# Mutating a nanobody against a DUF7344 domain-containing protein

The target is a DUF7344 domain-containing protein from Natrialbaceae.

Target sequence: MIHTDSDSGPLSLDELFGLLAQRRRRYVLYELRDRDHVDVRELAVAIVARETNDPPDNVPEERIERVSIRLHHNDLPMLHDAKLLEYDERQGDVSASTYFELVEKYLEVAEEDEDGTSLS

Starting nanobody, numbered sequentially along the chain: QVQLQESGGGLVQAGGSLRLSCAASAALSSLSAVGWYRQAPGKERAAAAAAILKGATIAADSVKGRFTISRDNAKNTVYLQMNSLKPEDTAVYYCAAATRYSDDNFYWGQGTQVTVSS

Co-folded model of the target and the binder:
Amino acid sequence: MIHTDSDSGPLSLDELFGLLAQRRRRYVLYELRDRDHVDVRELAVAIVARETNDPPDNVPEERIERVSIRLHHNDLPMLHDAKLLEYDERQGDVSASTYFELVEKYLEVAEEDEDGTSLS
Amino acid sequence: QVQLQESGGGLVQAGGSLRLSCAASAALSSLSAVGWYRQAPGKERAAAAAAILKGATIAADSVKGRFTISRDNAKNTVYLQMNSLKPEDTAVYYCAAATRYSDDNFYWGQGTQVTVSS
Repeated sequence: MIHTDSDSGPLSLDELFGLLAQRRRRYVLYELRDRDHVDVRELAVAIVARETNDPPDNVPEERIERVSIRLHHNDLPMLHDAKLLEYDERQGDVSASTYFELVEKYLEVAEEDEDGTSLS
Repeated sequence: QVQLQESGGGLVQAGGSLRLSCAASAALSSLSAVGWYRQAPGKERAAAAAAILKGATIAADSVKGRFTISRDNAKNTVYLQMNSLKPEDTAVYYCAAATRYSDDNFYWGQGTQVTVSS
């Protein structure tokens, strides 16, 4: 259970729901759970590979660039502001924060569900 | 675009139970997240309970153990079971959803009033 409402975490339920509702943001967090440090291109490759169920070597460059732009402009700043990751915009480096483990149990359950398209 | 329609609100005595329903115009499989928000008089709208995909559920501390979110895929309907209701649960309750395929938009219902009397 995440204890984020008031006492011990940096995130309210509203913030957590908004952040985790978007698949691309969940995929970022999955990568950081498995790798302590990545750059934005590595993230984009991994995300596209998950979206297409393709090996990373087979993902189209155009899609990598499109996802990289969304990560730079929207998702990474949002996750950084929520303190779930550290994002160095100048170098394009991303690393897990000290608060990351507060969401990890929800990510484990959500990841099992990702291959399905159903909320059931 | 997803349309959400709440029902099930009403007047209930403290200690009672109520189940809210949210009918979705799209298959639940197309949603990545669903949630129930509430807005009490004089307060900002706040999340009460949410589900990410099918298994990751989250509830606000103020309702933990009392409110349960669930679903019926055959009816494309999400539920909020509210037990042990308190006067402070009085609020307009809104259903919200996000799709798994598009932008950061949430879709909202029009709200249903829940009033818990002493």

All structures here, and all judgments of whether a mutation changes binding, are computed rather than measured.

## The binder's loops along target residues 13 to 21

The first variant carries S32R in the binder's CDR1, where serine hydrogen-bonds to the backbone of target A21. Predicted affinity is severely compromised, so the starting design remains the reference, meaning the best design so far. The variant cannot be placed reliably on the target. Arginine is probably too large for a site so near the target's backbone.

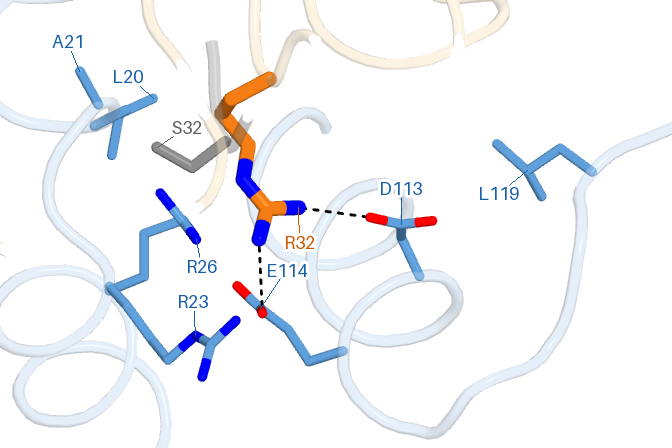
S32R is shown with the old side chain in gray, the new one in orange, and target residues, including A21, R23 and R26, in blue. These views use one predicted model apiece and draw its polar contacts as dashes; a bond that most other predictions lack is treated as absent in the text.

A59I enlarges a CDR2 alanine that only grazes target L13. The prediction is a binder less potent than the reference. No dependable binding geometry emerges, and the small original contact does little to explain why.

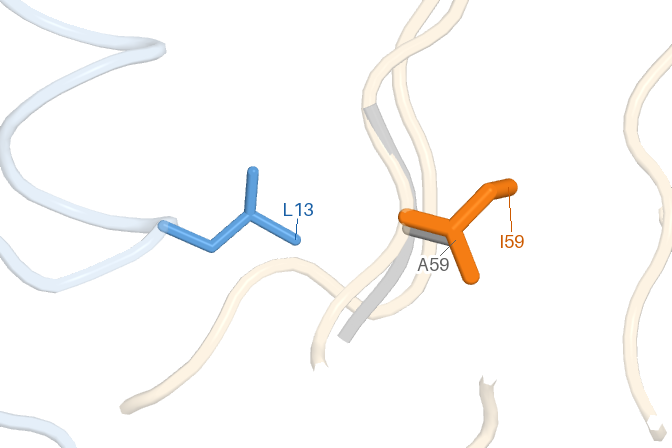
A59I is shown beside target L13.

F106L replaces a CDR3 phenylalanine that rests against target F17, G18 and A21. One would expect this variant to bind about as tightly as the reference, and it is not carried forward. Leucine keeps only the contact with target F17, which suggests that the ring's wider reach adds little.

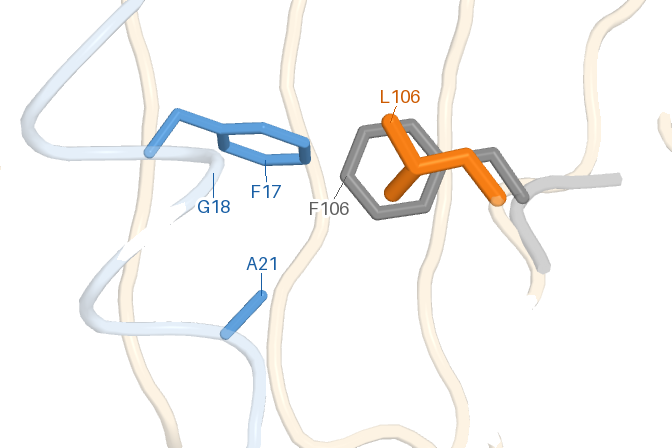
F106L is shown with target F17, G18 and A21.

I58L alters a CDR2 residue nestled against target L13, L16 and Y106. The takeaway is that predicted binding improves, and this variant becomes the reference. Leucine touches the same residues, while binder D104 gains a salt bridge to target R24 elsewhere. Moving the side chain's branch one carbon outward may give a better fit to this hydrophobic patch.

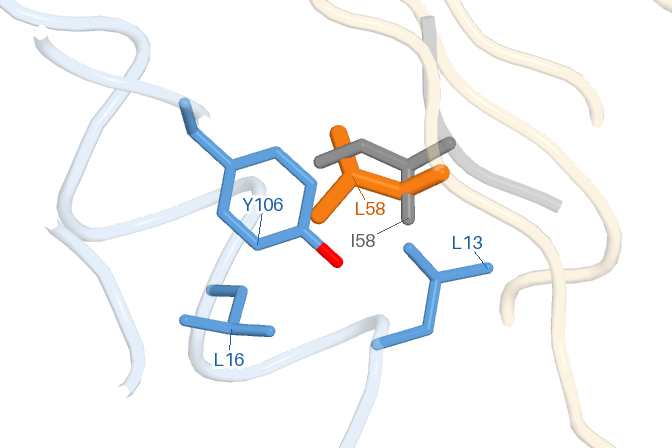
I58L is shown with target L13, L16 and Y106.

I52L makes the same swap at a CDR2 residue that contacts target F17, L20 and R26. Once it is made, the modelled interaction is undermined, and isoleucine stays. Leucine touches target L20 and A110, while neighboring binder L53 loses its contacts with target R26, A110 and E114. The altered shape seems to disturb this stretch of the loop, so even an exchange of isomers must be judged site by site.

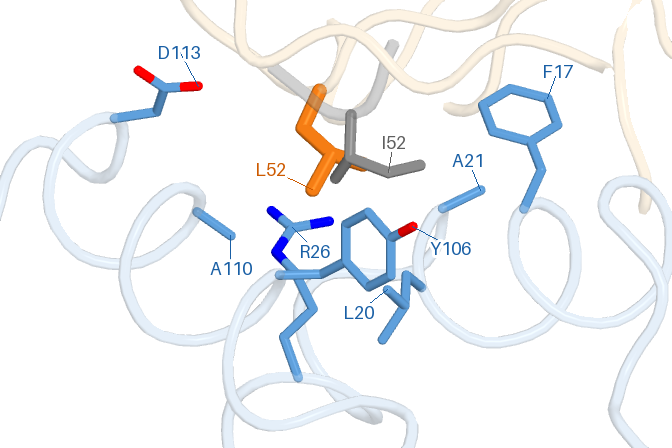
I52L is shown with target residues including F17, L20, R26 and A110.

S32L removes a serine that, in the current reference, hydrogen-bonds to both target R26 and the backbone of target A21. Computed affinity is compromised, and the mutation is dropped. No convincing complex is found. Leucine, like arginine, is bulkier than serine and lacks its hydroxyl, so size, lost hydrogen bonding or both may be responsible.

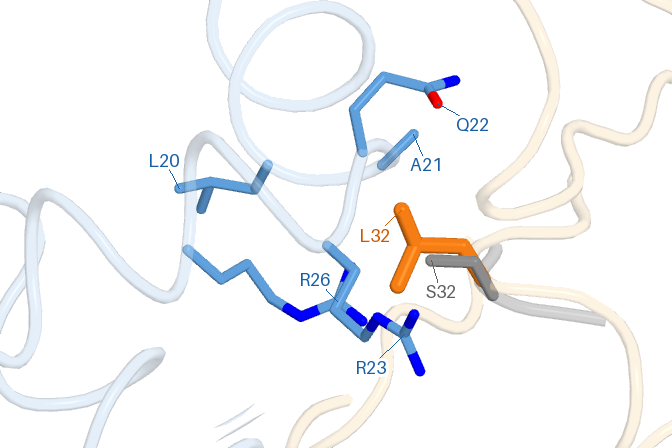
S32L is laid onto the reference pose near target A21, Q22 and R26.

F106L now appears on the I58L background, where the binder's phenylalanine lies against target F17 and A21. The binder is predicted to remain about equally potent, and the reference is unchanged. Leucine again contacts target F17 alone, supporting the idea that this position does not need an aromatic ring.

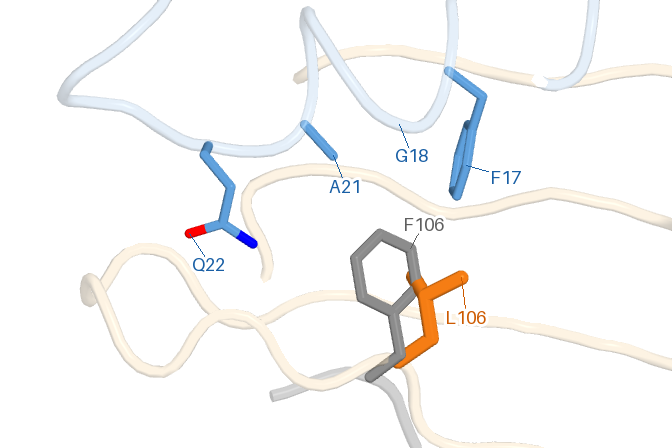
F106L is shown with target F17, G18, A21 and Q22.

## Around target L13, F17 and Y106

G35N adds a side chain to a CDR1 glycine at the edge of contact with target F17. One would expect this variant to bind far more weakly than the reference, and it is set aside. Its position on the target is uncertain. There may be no room for asparagine beside the target's ring, or the binder's backbone may depend on glycine here.

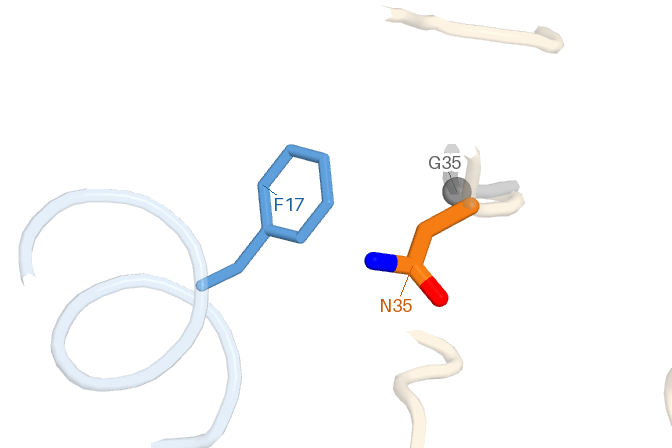
G35N is overlaid on the reference pose beside target F17.

A59P puts proline in place of the CDR2 alanine that brushes target L13. Here predicted binding deteriorates sharply, so alanine stays. There is no trustworthy complex to inspect. Proline and isoleucine both restrict the backbone more than alanine does, so the losses at this position could reflect strain within the binder.

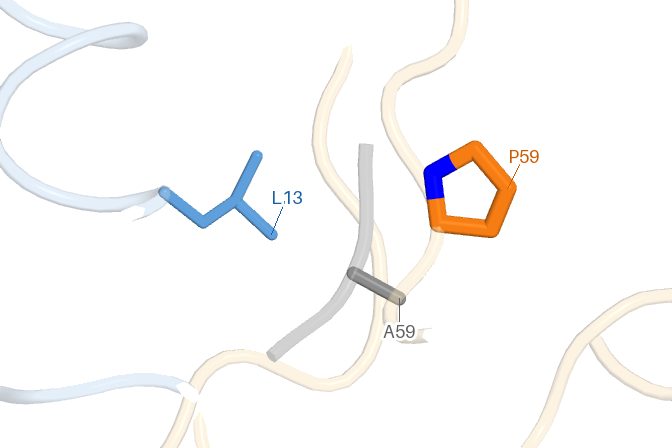
A59P is shown beside target L13.

A56G removes a CDR2 methyl group tucked against target Y106, V109 and A110. With this mutation, the computed interaction is greatly undermined, and the reference stands. The variant finds no well-defined placement. Glycine gives up hydrophobic surface and loosens the backbone, and either effect could account for the loss.

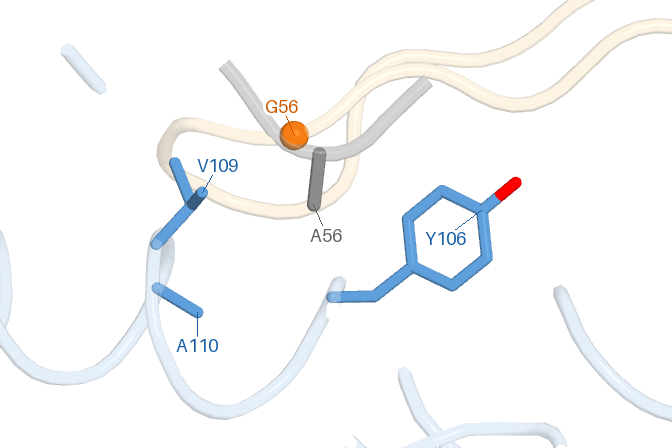
A56G is shown with target Y106, V109 and A110.

L58R brings a charge to the binder position that meets target L13, L16 and Y106. Predicted affinity is heavily compromised, and leucine is retained. The bound arrangement is unresolved, but a likely cause is the cost of stripping water from arginine against a largely nonpolar patch that accepts both isoleucine and leucine.

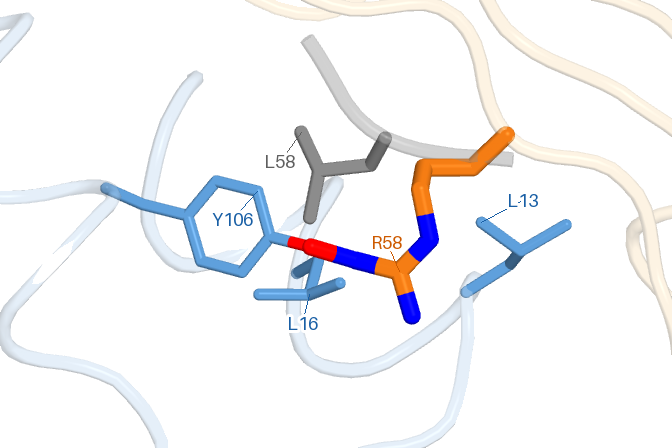
L58R is shown with target L13, L16 and Y106.

A50Q lengthens a CDR2 alanine that sits against target F17. This is expected to render the binder far less potent than the reference, and it is discarded. No reliable binding mode appears. As at binder position 35, a larger polar group may crowd the space that the target's ring occupies.

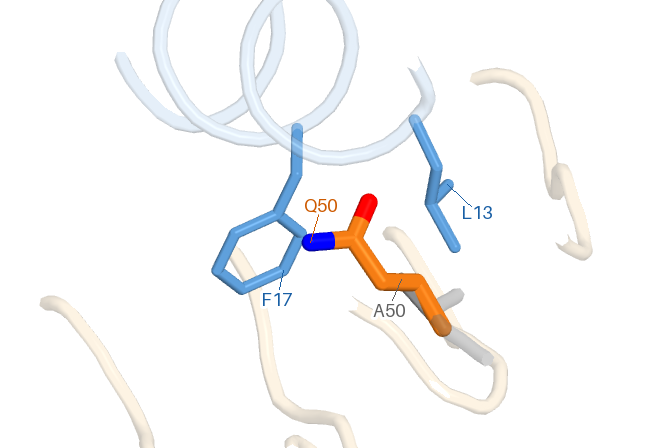
A50Q is laid onto the reference pose with target L13 and F17.

## CDR3 and CDR1, from the charged surfaces to target F17

D104Y replaces a CDR3 aspartate that forms salt bridges with target R24 and R70. The variant is expected to bind about as tightly as the reference, which keeps its aspartate. Tyrosine lies against target Q22 and hydrogen-bonds to target R24. These contacts may offset the lost charge pairs, or the salt bridges may contribute little in the first place.

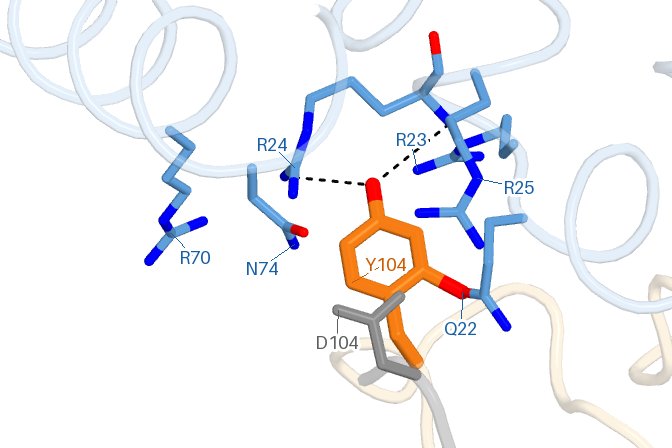
D104Y is shown with target residues including Q22, R24 and R70.

G35S places serine at the CDR1 glycine that lightly touches target F17. The takeaway is a steep deterioration in predicted binding, so glycine stays. The variant yields no credible complex. Since serine and asparagine are both costly, the position may have little tolerance for any side chain.

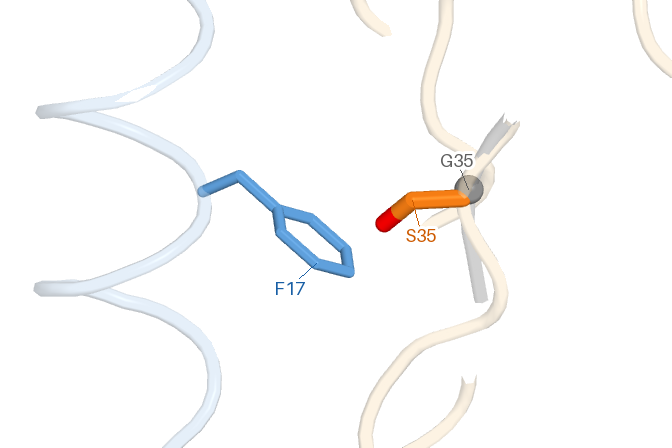
G35S is overlaid on the reference pose beside target F17.

R100I exchanges a CDR3 arginine that makes only glancing contact with target R23, D113, E114 and G116. Once it is made, the modelled interaction is greatly strengthened, and the variant, carrying I58L and R100I, becomes the reference. Isoleucine settles against target L119. A plausible reading is that a flexible, charged side chain with no firm partner gives way to one that is cheaper to immobilize and shield from water.

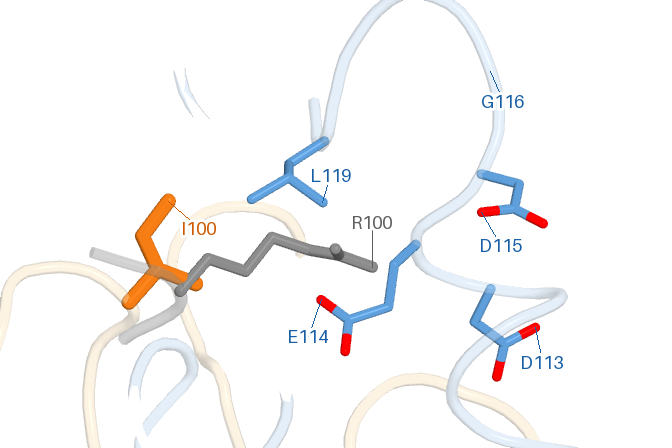
R100I is shown with target residues including D113, E114 and L119.

## Target R26 and the C-terminal stretch

I52K introduces lysine where the binder's isoleucine meets target F17, L20 and R26. Predicted affinity is badly compromised, and the mutation is not kept. The variant has no clear footing on the target. A positive charge is probably unwelcome between hydrophobic residues and an arginine, though the leucine variant suggests that shape matters here too.

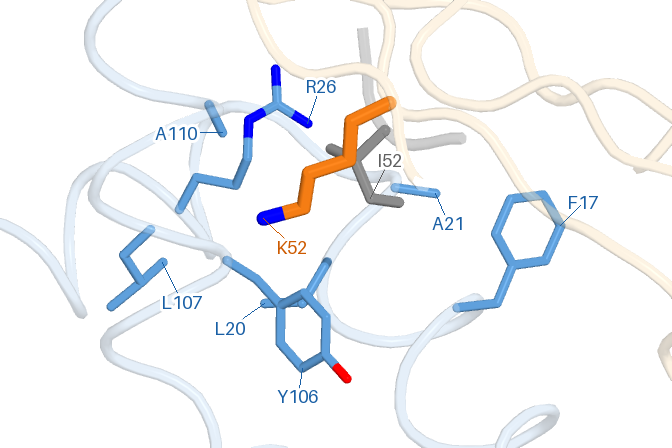
I52K is laid onto the reference pose near target F17, L20 and R26.

L53Y changes a CDR2 leucine in contact with target R26, A110, D113 and E114. It is predicted to leave the binder much less potent than the reference, so leucine remains. Tyrosine touches only target D113 and E114. Binder K54 also loses its backbone hydrogen bond to target D113, and binder D104 its salt bridge to target R25. The larger ring probably fails to fit where leucine does and shifts the binder.

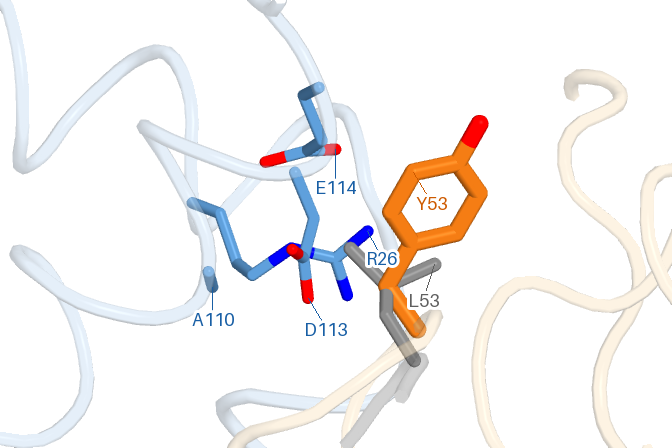
L53Y is shown with target R26, A110, D113 and E114.

S29H alters a CDR1 serine with no lasting target contact. One would expect binding about as tight as that of the reference, which is retained. Histidine likewise finds no steady partner, which probably explains the neutral result. Binder I100 gains a contact with target R23, without evident benefit.

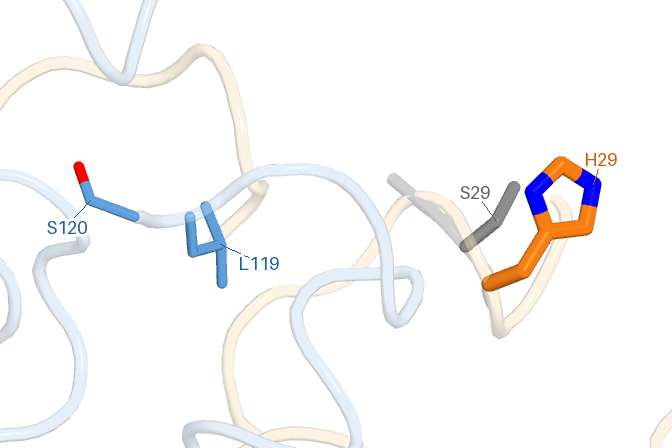
S29H is shown with target L119 and S120.

## The base of CDR3

A96R replaces a CDR3 alanine that just reaches target F17. Here predicted binding improves, and the variant becomes the reference. Arginine forms a salt bridge with target D14 and lies against target F17, while binder D103 gains a salt bridge to target R70. The long side chain appears to suit the site by offering surface to the ring and a positive tip to the aspartate.

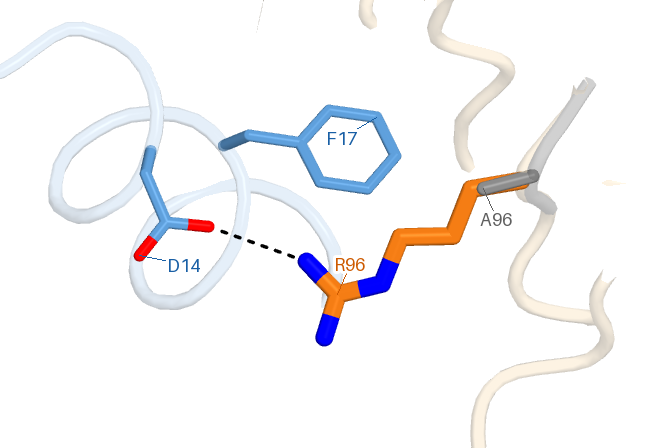
A96R is shown with target D14 and F17.

## The interface as a whole

The best design combines I58L, R100I and A96R. It is predicted to bind far better than the starting nanobody, and its interface is modelled with confidence.

Final sequence: QVQLQESGGGLVQAGGSLRLSCAASAALSSLSAVGWYRQAPGKERAAAAAAILKGATLAADSVKGRFTISRDNAKNTVYLQMNSLKPEDTAVYYCRAATIYSDDNFYWGQGTQVTVSS

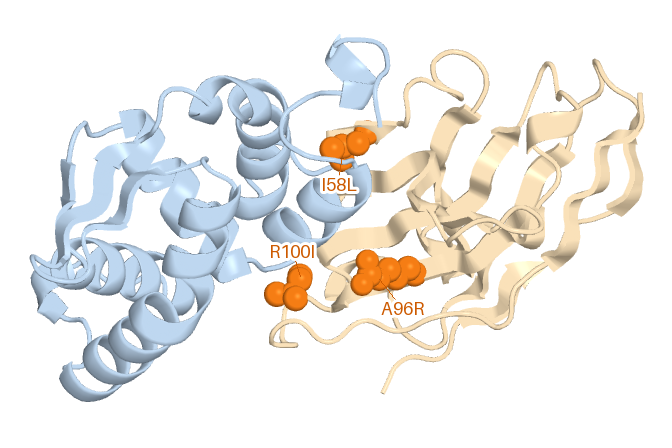
The final complex is shown with the target in pale blue, the binder in pale orange, and the side chains that differ from the start as orange spheres.

The predictions favor a closely fitted hydrophobic CDR2. Binder L58 covers target L13, L16 and Y106, and binder A56 meets target Y106, V109 and A110. Binder I52 and L53 pack around target R26, while the backbone of binder K54 and G55 hydrogen-bonds to target D113.

Near target F17 and A21, they favor keeping binder G35, A50 and S32 small, with arginine at binder position 96 reaching target D14. At binder position 100 they prefer isoleucine to arginine, although its partner varies and is target R23 in the final complex. Binder D103 and D104 pair with the target's arginines, but position 104 also accepts tyrosine, just as binder position 106 accepts leucine and position 29 histidine.

In the binder, the predictions argue against positive charge at 52 or 58, leucine at 52, larger side chains at 32, 35, 50 or 53, glycine at 56, and isoleucine or proline at 59.